# Designing a Minibinder for Adenylyl-Sulfate Kinase

The target is adenylyl-sulfate kinase from Bacteroidota: MARIFQFTGLSGAGKTTLAHALEVALSLEGYRVAVIDGDVYRGKLCKDLGFSREDRIENVRRLGAVAEEMNPYYDVIIISAINPYQESRTLLKNNYDALLVHIDCDITTLRLRDTKGLYQRAFLPDQHEDKIYNLTGVNDNFDEPVSADFRLHTGKTPINLSVWRLRKYMLSAIQKK

The starting binder has 63 residues, arranged in two helices: MIEKYIKRLKEALEKIKKLIEERLKEIKDEEERKKEAKRLLTYAYIYLKGLIIDLIEEMEEEN

The site lies on the target's helices and spans two stretches of its sequence. One presents T17, H20, A21, E23, V24, A25, S27, L28 and E29, and the other I159, N160, L161, V163, W164, R167 and K168.

All structures and binding effects here are model predictions, and experiments might show something different. Each candidate is made from the template, the best design so far, and compared with it. Edited positions always belong to the binder.

## Candidate 1

The edits are I to S at position 46 and D to S at 54, both in the second helix. I46 rests against target N160 and V163. D54 packs against and hydrogen-bonds to target W164, and forms a salt bridge with K168. Does this pair weaken or strengthen the association?

Prediction: It weakens it greatly, so the template stays.

S46 only grazes target N160, while S54 touches W164 without either polar bond. Serine probably lacks the bulk for one job and the charge for the other, though the two losses cannot be separated.

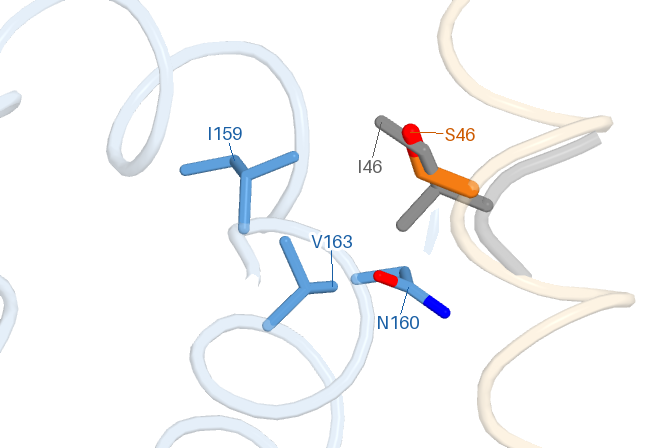
I to S at 46 near target I159, N160 and V163, with the old side chain gray, the new one orange and target residues blue. Here and below, any dashes link polar atoms that lie close in one sampled model; some don't hold up in repeat predictions, and the text doesn't count them.

## Candidate 2

This candidate changes R to W at position 23, L to Q at 40 and L to I at 51. From the first helix, R23 makes a salt bridge with target E23 and a hydrogen bond to S27. L40 brushes target V24, and L51 lies against W164. How would you rate these edits?

Prediction: Very harmful, most likely. They are discarded.

Q40 and I51 keep much the same contacts, but W23 merely leans on target E23. Losing arginine's charge and hydrogen bond is the likeliest cause.

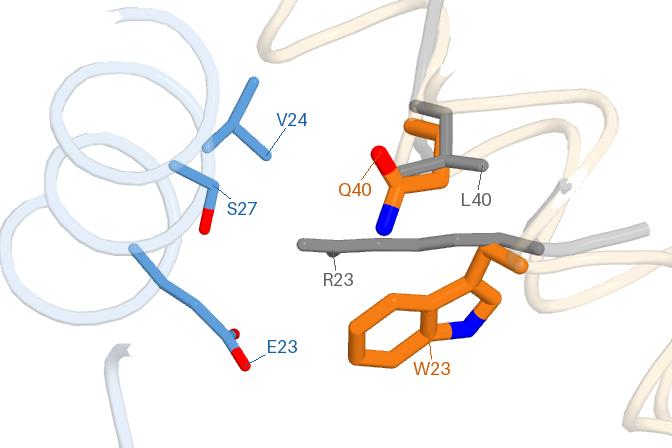
R to W at 23 and L to Q at 40, with target E23, V24 and S27.

## Candidate 3

Here R becomes Q at positions 23 and 39, and L becomes A at 51. R23 bonds to target E23 and S27, R39 skims H20, and L51 meets W164. Is binding lower or higher afterward?

Prediction: Much lower, and the template stands.

The binder has no reliable modelled placement, so new contacts cannot be read. Removing a salt bridge while shrinking a hydrophobic side chain may leave too little to hold it.

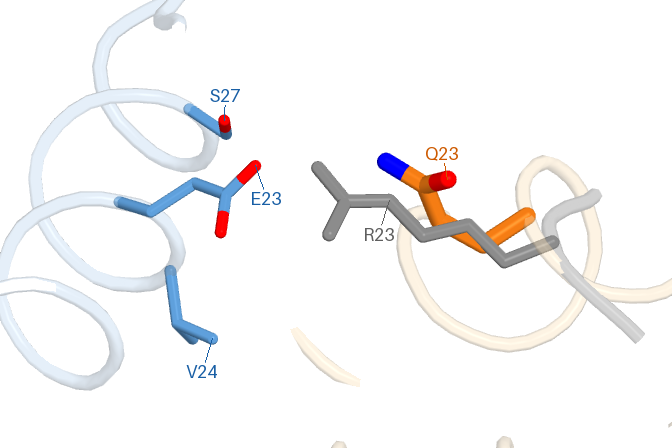
R to Q at 23, with target E23, V24 and S27.

## Candidate 4

The edits are L to M at position 19, K to Q at 49 and G to T at 50. L19 sits against target L28, K49 against N160, and G50 hardly reaches W164. Where should this candidate rank against the template?

Prediction: Above it. All three edits enter the new template.

M19 and Q49 keep the same partners, while T50 packs against target V163 and W164. Binder I53 and E57 now meet W164, and D54 gains a salt bridge with R167. In exchange, binder Y47 and D54 stop packing on W164, and I46 leaves N160. Threonine plausibly fills space that glycine left empty, but no edit is tested alone.

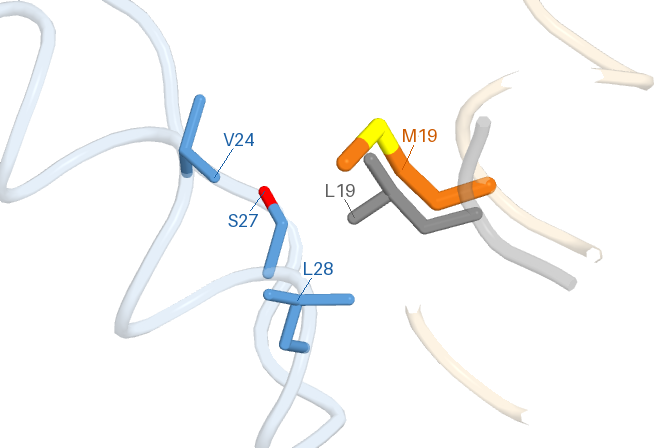
L to M at 19, with target V24, S27 and L28.

## Candidate 5

This candidate changes R to Q at position 23 and I to L at 46. R23 holds target E23 and S27, and I46 now nestles against I159 and V163. Would you keep it or drop it?

Prediction: Drop it; binding suffers badly.

Q23 makes no lasting contact. L46 keeps target I159 but trades V163 for N160, and binder M19 picks up V24. The shorter, uncharged glutamine apparently cannot stand in for arginine, and leucine's different branching may add to the cost.

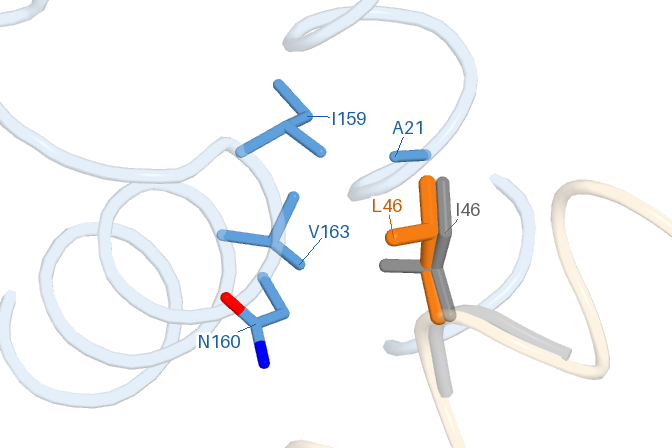
I to L at 46, with target A21, I159, N160 and V163.

## Candidate 6

K becomes Y at position 15, and Y becomes W at 43. K15 only grazes target L28 in this template, while Y43 covers H20, A21 and V24. Do the edits weaken or strengthen the association?

Prediction: They weaken it sharply and are set aside.

No dependable pose emerges. Tryptophan may be too large for the surface around target A21, although the tyrosine at 15 could also be responsible.

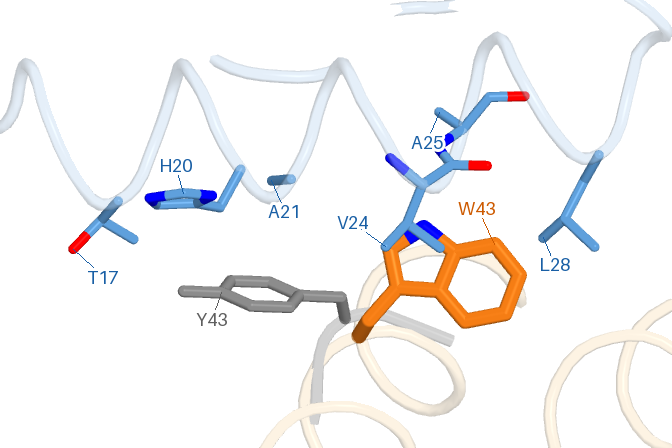
Y to W at 43, laid onto the template's pose, with target T17, H20, A21, V24, A25 and L28.

## Candidate 7

The edits are R to M at position 39 and I to L at 53. R39 brushes target H20, and I53 rests on W164. How would you rate the pair?

Prediction: Neutral, most likely, so the template is retained.

M39 has no stable contact, L53 still meets target W164, and binder E57 gains a salt bridge with K168. Trading a marginal contact for this bridge seems to amount to little.

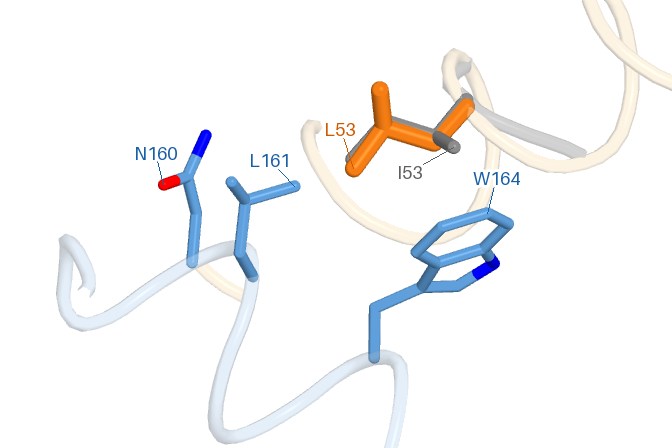
I to L at 53, with target N160, L161 and W164.

## Candidate 8

Here R becomes N at position 23, Y becomes H at 47 and E becomes D at 57. R23 bonds to target E23 and S27. Y47 packs against target A25, L28 and E29 and hydrogen-bonds to E29, while E57 lies on W164. Is binding lower or higher?

Prediction: Far lower. None of the edits is kept.

N23 loses steady contact, H47 keeps target A25 and L28 but loses E29, and D57 scarcely reaches W164. Each replacement is shorter, so lost reach is a plausible common cause.

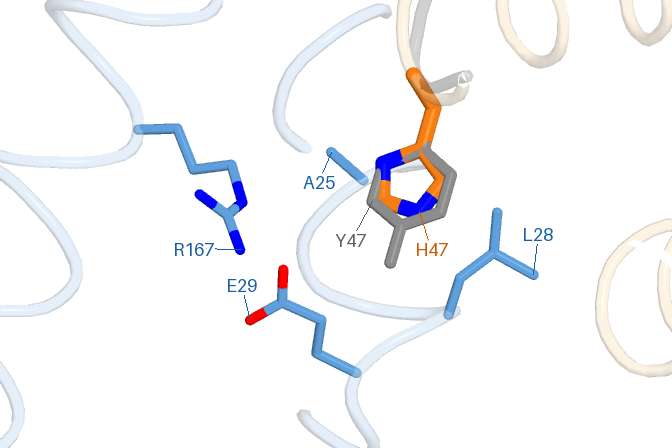
Y to H at 47, with target A25, L28, E29 and R167.

## Candidate 9

This candidate changes L to K at position 40, Y to A at 47 and E to R at 57. L40 skims target V24, Y47 spans A25, L28 and E29, and E57 touches W164. Where does it rank?

Prediction: Below the template, which stays.

K40 grazes target E23 and R57 keeps W164, while A47 meets V24 and A25 but loses L28 and E29. Elsewhere in the binder, A12 reaches target L28, M19 moves from L28 to V24 and S27, Y43 loses A21, and R23 loses its salt bridge. Removing the tyrosine ring may let the helices settle differently.

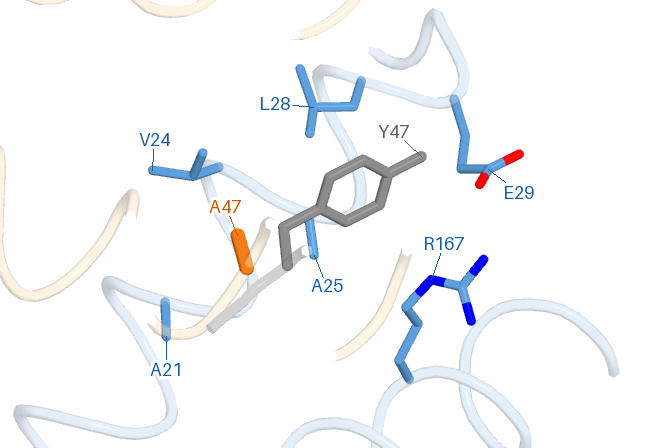
Y to A at 47, with target A21, V24, A25, L28, E29 and R167.

## Candidate 10

The edits are I to L at position 53 and L to Y at 55. I53 packs against target W164, while L55, also in the second helix, has no regular partner on the target. Would you keep or drop the pair?

Prediction: Keep it; binding improves, and this becomes the template.

L53 touches target L161 as well as W164, and the salt bridge to K168 passes from binder D54 to E57. Y55 makes no steady contact. The wider hydrophobic patch may help, but leucine at 53 brought no gain alongside M39 in candidate 7. Y55 may therefore contribute indirectly, in a way the contacts do not explain.

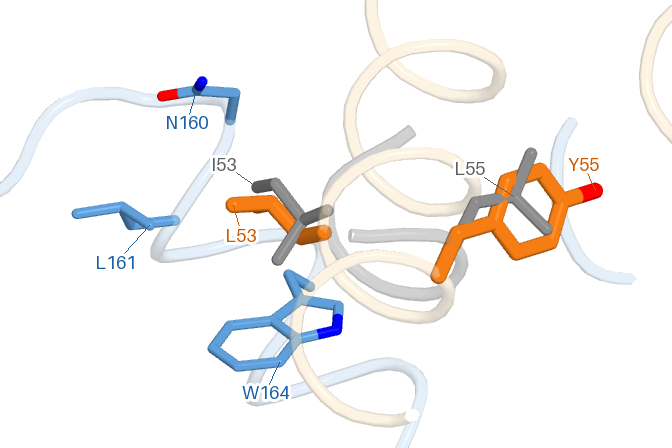
I to L at 53 and L to Y at 55, with target N160, L161 and W164.

## Candidate 11

A becomes K at position 37, and T becomes W at 42. Both lie in the second helix without lasting target contacts. Do they weaken or strengthen the association?

Prediction: They do neither, and the template stays.

K37 and W42 also lack steady partners. Binder M19 gains target V24 and T50 hydrogen-bonds to R167, but binder R8 approaches the like-charged R167. These shifts may be minor or may cancel.

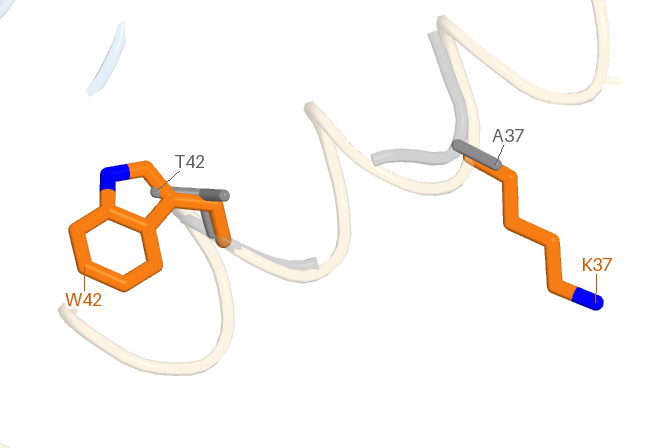
A to K at 37 and T to W at 42, with no target residue close enough to draw.

## Candidate 12

This candidate pairs T to W at position 42 with I to V at 52. Neither original residue engages the target consistently. How would you rate it?

Prediction: Neutral, most likely. It is not carried forward.

W42 just brushes target I159, and V52 stays out of contact. A large ring probably adds little when it only reaches the rim of the site.

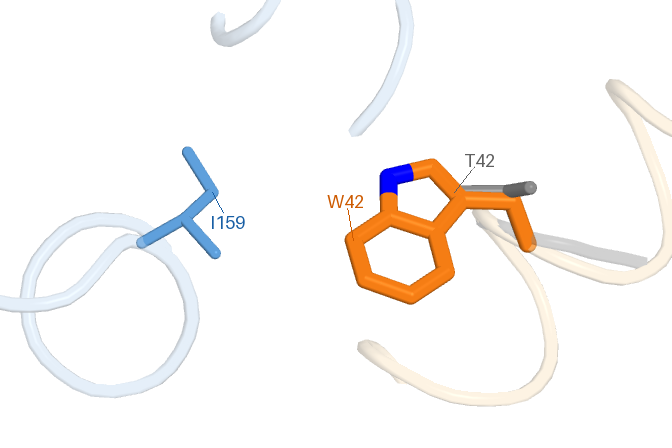
T to W at 42, with target I159.

## Candidate 13

The edits are I to L at position 2 in the first helix, K to P at 28 in the connecting loop, and N to Q at 63 at the chain's end. None of these has a steady target contact. Is binding lower or higher?

Prediction: Neither; it is essentially the same, as the template remains.

The replacements stay off the interface too. Proline restricts the backbone, but this loop appears to accommodate it.

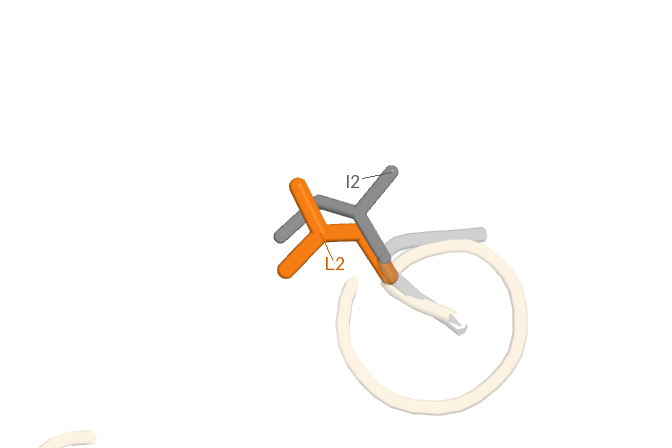
I to L at 2, with no target residue near enough to show.

## Candidate 14

Here T becomes W at position 42, and E becomes K at 61, late in the second helix. Neither T42 nor E61 holds on to the target. Where does this candidate rank?

Prediction: Level with the template, which is retained.

Neither new side chain finds a lasting partner. Even reversing a charge seems to matter little at this outlying position.

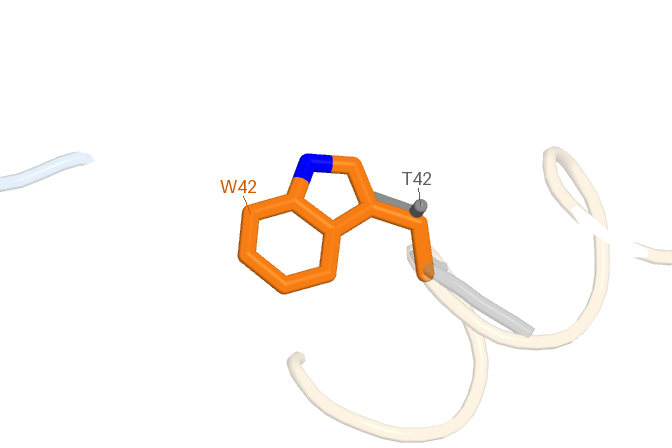
T to W at 42, with no target residue in drawing range.

## Candidate 15

This candidate changes M to L at position 1, T to W at 42 and I to V at 52. All three originals lack stable target contacts. Would you keep it or drop it?

Prediction: Either way; binding does not shift appreciably. The template stays.

Of the three, only W42 reaches the target, grazing I159. Binder K15 packs against target L28, Q49 hydrogen-bonds to N160, and R8 nears the positive R167. Candidate 12 differs only at position 1, so that edit appears to matter little.

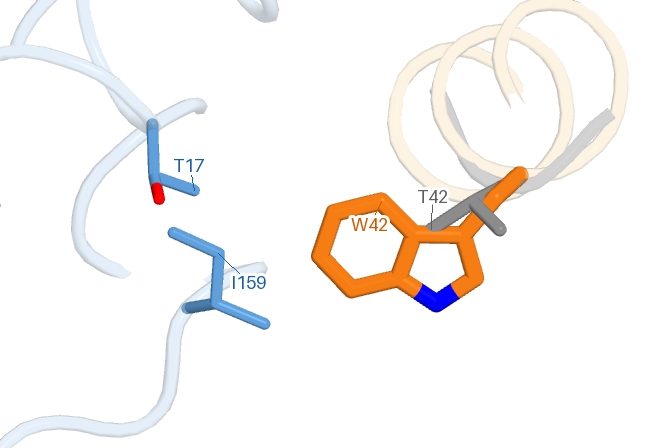
T to W at 42, with target T17 and I159.

## Candidate 16

The edits are Y to V at position 43, L to W at 53 and E to L at 57. Y43 covers target H20, A21 and V24, and L53 meets L161 and W164. E57 lies on target W164 and pairs with K168. Do the edits weaken or strengthen the association?

Prediction: They weaken it and are discarded.

V43 loses target H20, and L57 keeps W164 but cannot form the salt bridge. Binder R23 also loses its hydrogen bond to target S27. W53 and binder I46 both gain target N160, and D54 takes over K168, but these gains apparently fail to compensate.

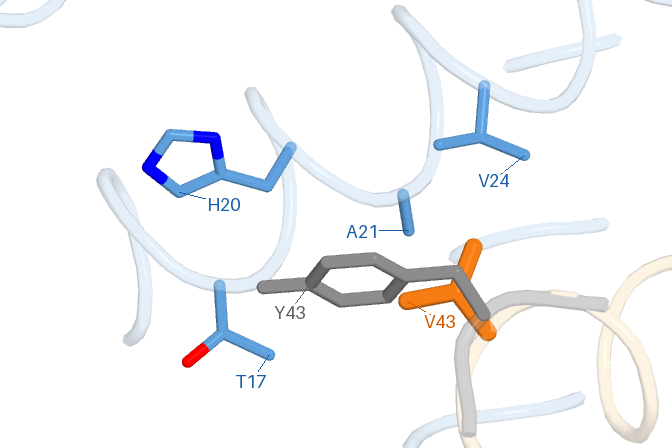
Y to V at 43, with target T17, H20, A21 and V24.

## Candidate 17

In the first helix, L becomes F at position 9, K becomes G at 10 and K becomes S at 25. None has a regular target partner. How would you rate these edits?

Prediction: Neutral, most likely, leaving the template in place.

The new residues stay out of contact. Binder K15 gains target L28 and T50 hydrogen-bonds to R167, while R8 draws near R167's like charge. Glycine can destabilize a helix, but no cost is evident here.

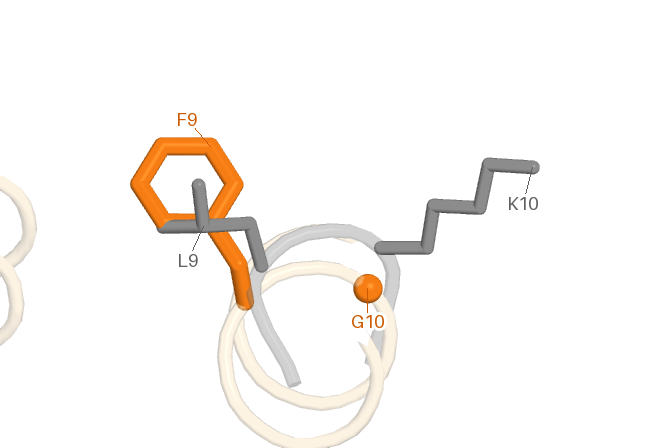
L to F at 9 and K to G at 10, with no target residue close enough to draw.

## Candidate 18

This candidate changes A to P at position 44 and E to Q at 57. A44 skims target V24, while E57 rests on W164 and forms a salt bridge with K168. Is binding lower or higher?

Prediction: Lower, so the template stays.

P44 packs against target V24, and Q57 keeps W164 but holds K168 by a hydrogen bond instead. Binder M19 adds target V24 and S27, and R8 approaches the positive R167. Proline may strain the helix, and the lost charge pairing may also count.

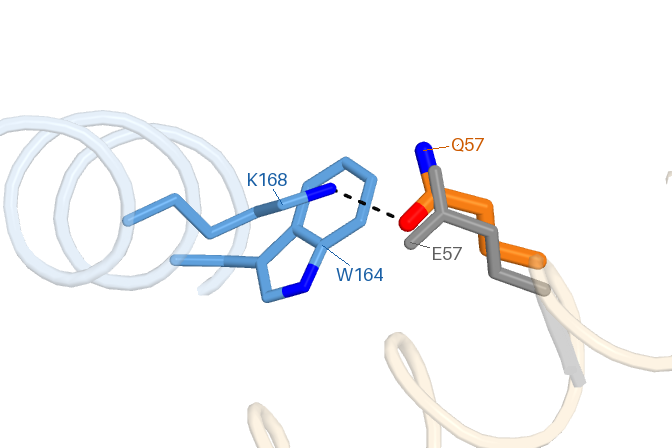
E to Q at 57, with target W164 and K168.

## Candidate 19

The edits are Y to L at position 43, T to V at 50 and D to W at 54. Y43 covers target H20, A21 and V24, and T50 meets V163 and W164. D54 hydrogen-bonds to target W164 and pairs with R167. Where does this candidate rank?

Prediction: Below the template, and it is not kept.

L43 and V50 retain the same partners, but W54 only leans on target R167, with neither polar bond. Binder R23 also loses its hydrogen bond to target S27. The missing polar interactions are the likeliest explanation.

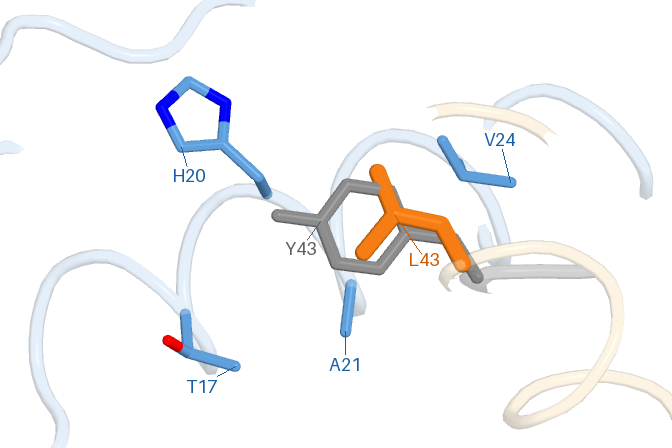
Y to L at 43, with target T17, H20, A21 and V24.

## The best design

The best design overall is candidate 10: MIEKYIKRLKEALEKIKKMIEERLKEIKDEEERKKEAKRLLTYAYIYLQTLILDYIEEMEEEN

It carries L to M at 19, K to Q at 49, G to T at 50, I to L at 53 and L to Y at 55. Its interface is modelled with confidence, and it is predicted to bind far better than the starting design.

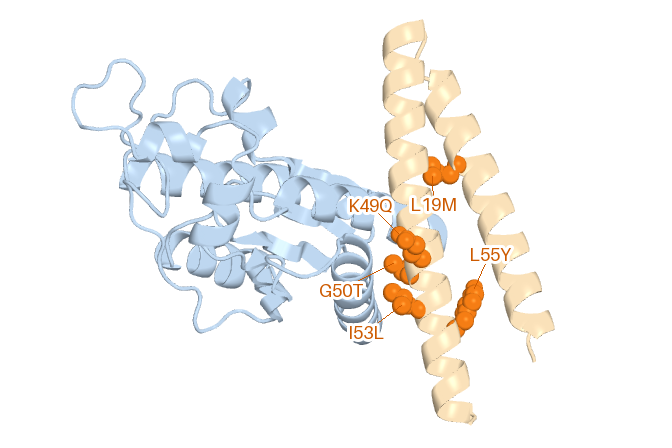
The final complex, with the target pale blue, the binder pale orange and side chains that differ from the start as orange spheres.

## What this target wants

The predictions favor hydrophobic packing bordered by well-placed polar bonds, though edits always came in groups and individual roles are inferred.

On the target's first stretch, they favor nonpolar binder residues at 16 and 19 against L28, and tyrosine at 43 over H20, A21 and V24. Tyrosine at 47 both covers A25 and L28 and hydrogen-bonds to E29. Binder R23 supplies the length and positive charge to hold target E23 and S27, and every candidate replacing it is predicted to bind far worse.

On the second stretch, they favor binder I46 against target I159 and V163, Q49 beside N160, and a small branched side chain, T50, against V163 and W164. Binder L53 covers target L161 and W164, with Y55 accompanying it for unclear reasons. Acidic D54 and E57 both engage target W164 and pair with R167 and K168, respectively.

The predictions argue against removing those charges, shortening 46, 47 or 57, replacing Y43, or placing proline within the contacting helix. The edits tried at the binder's ends, in its loop and at rim position 42 bring no predicted gain.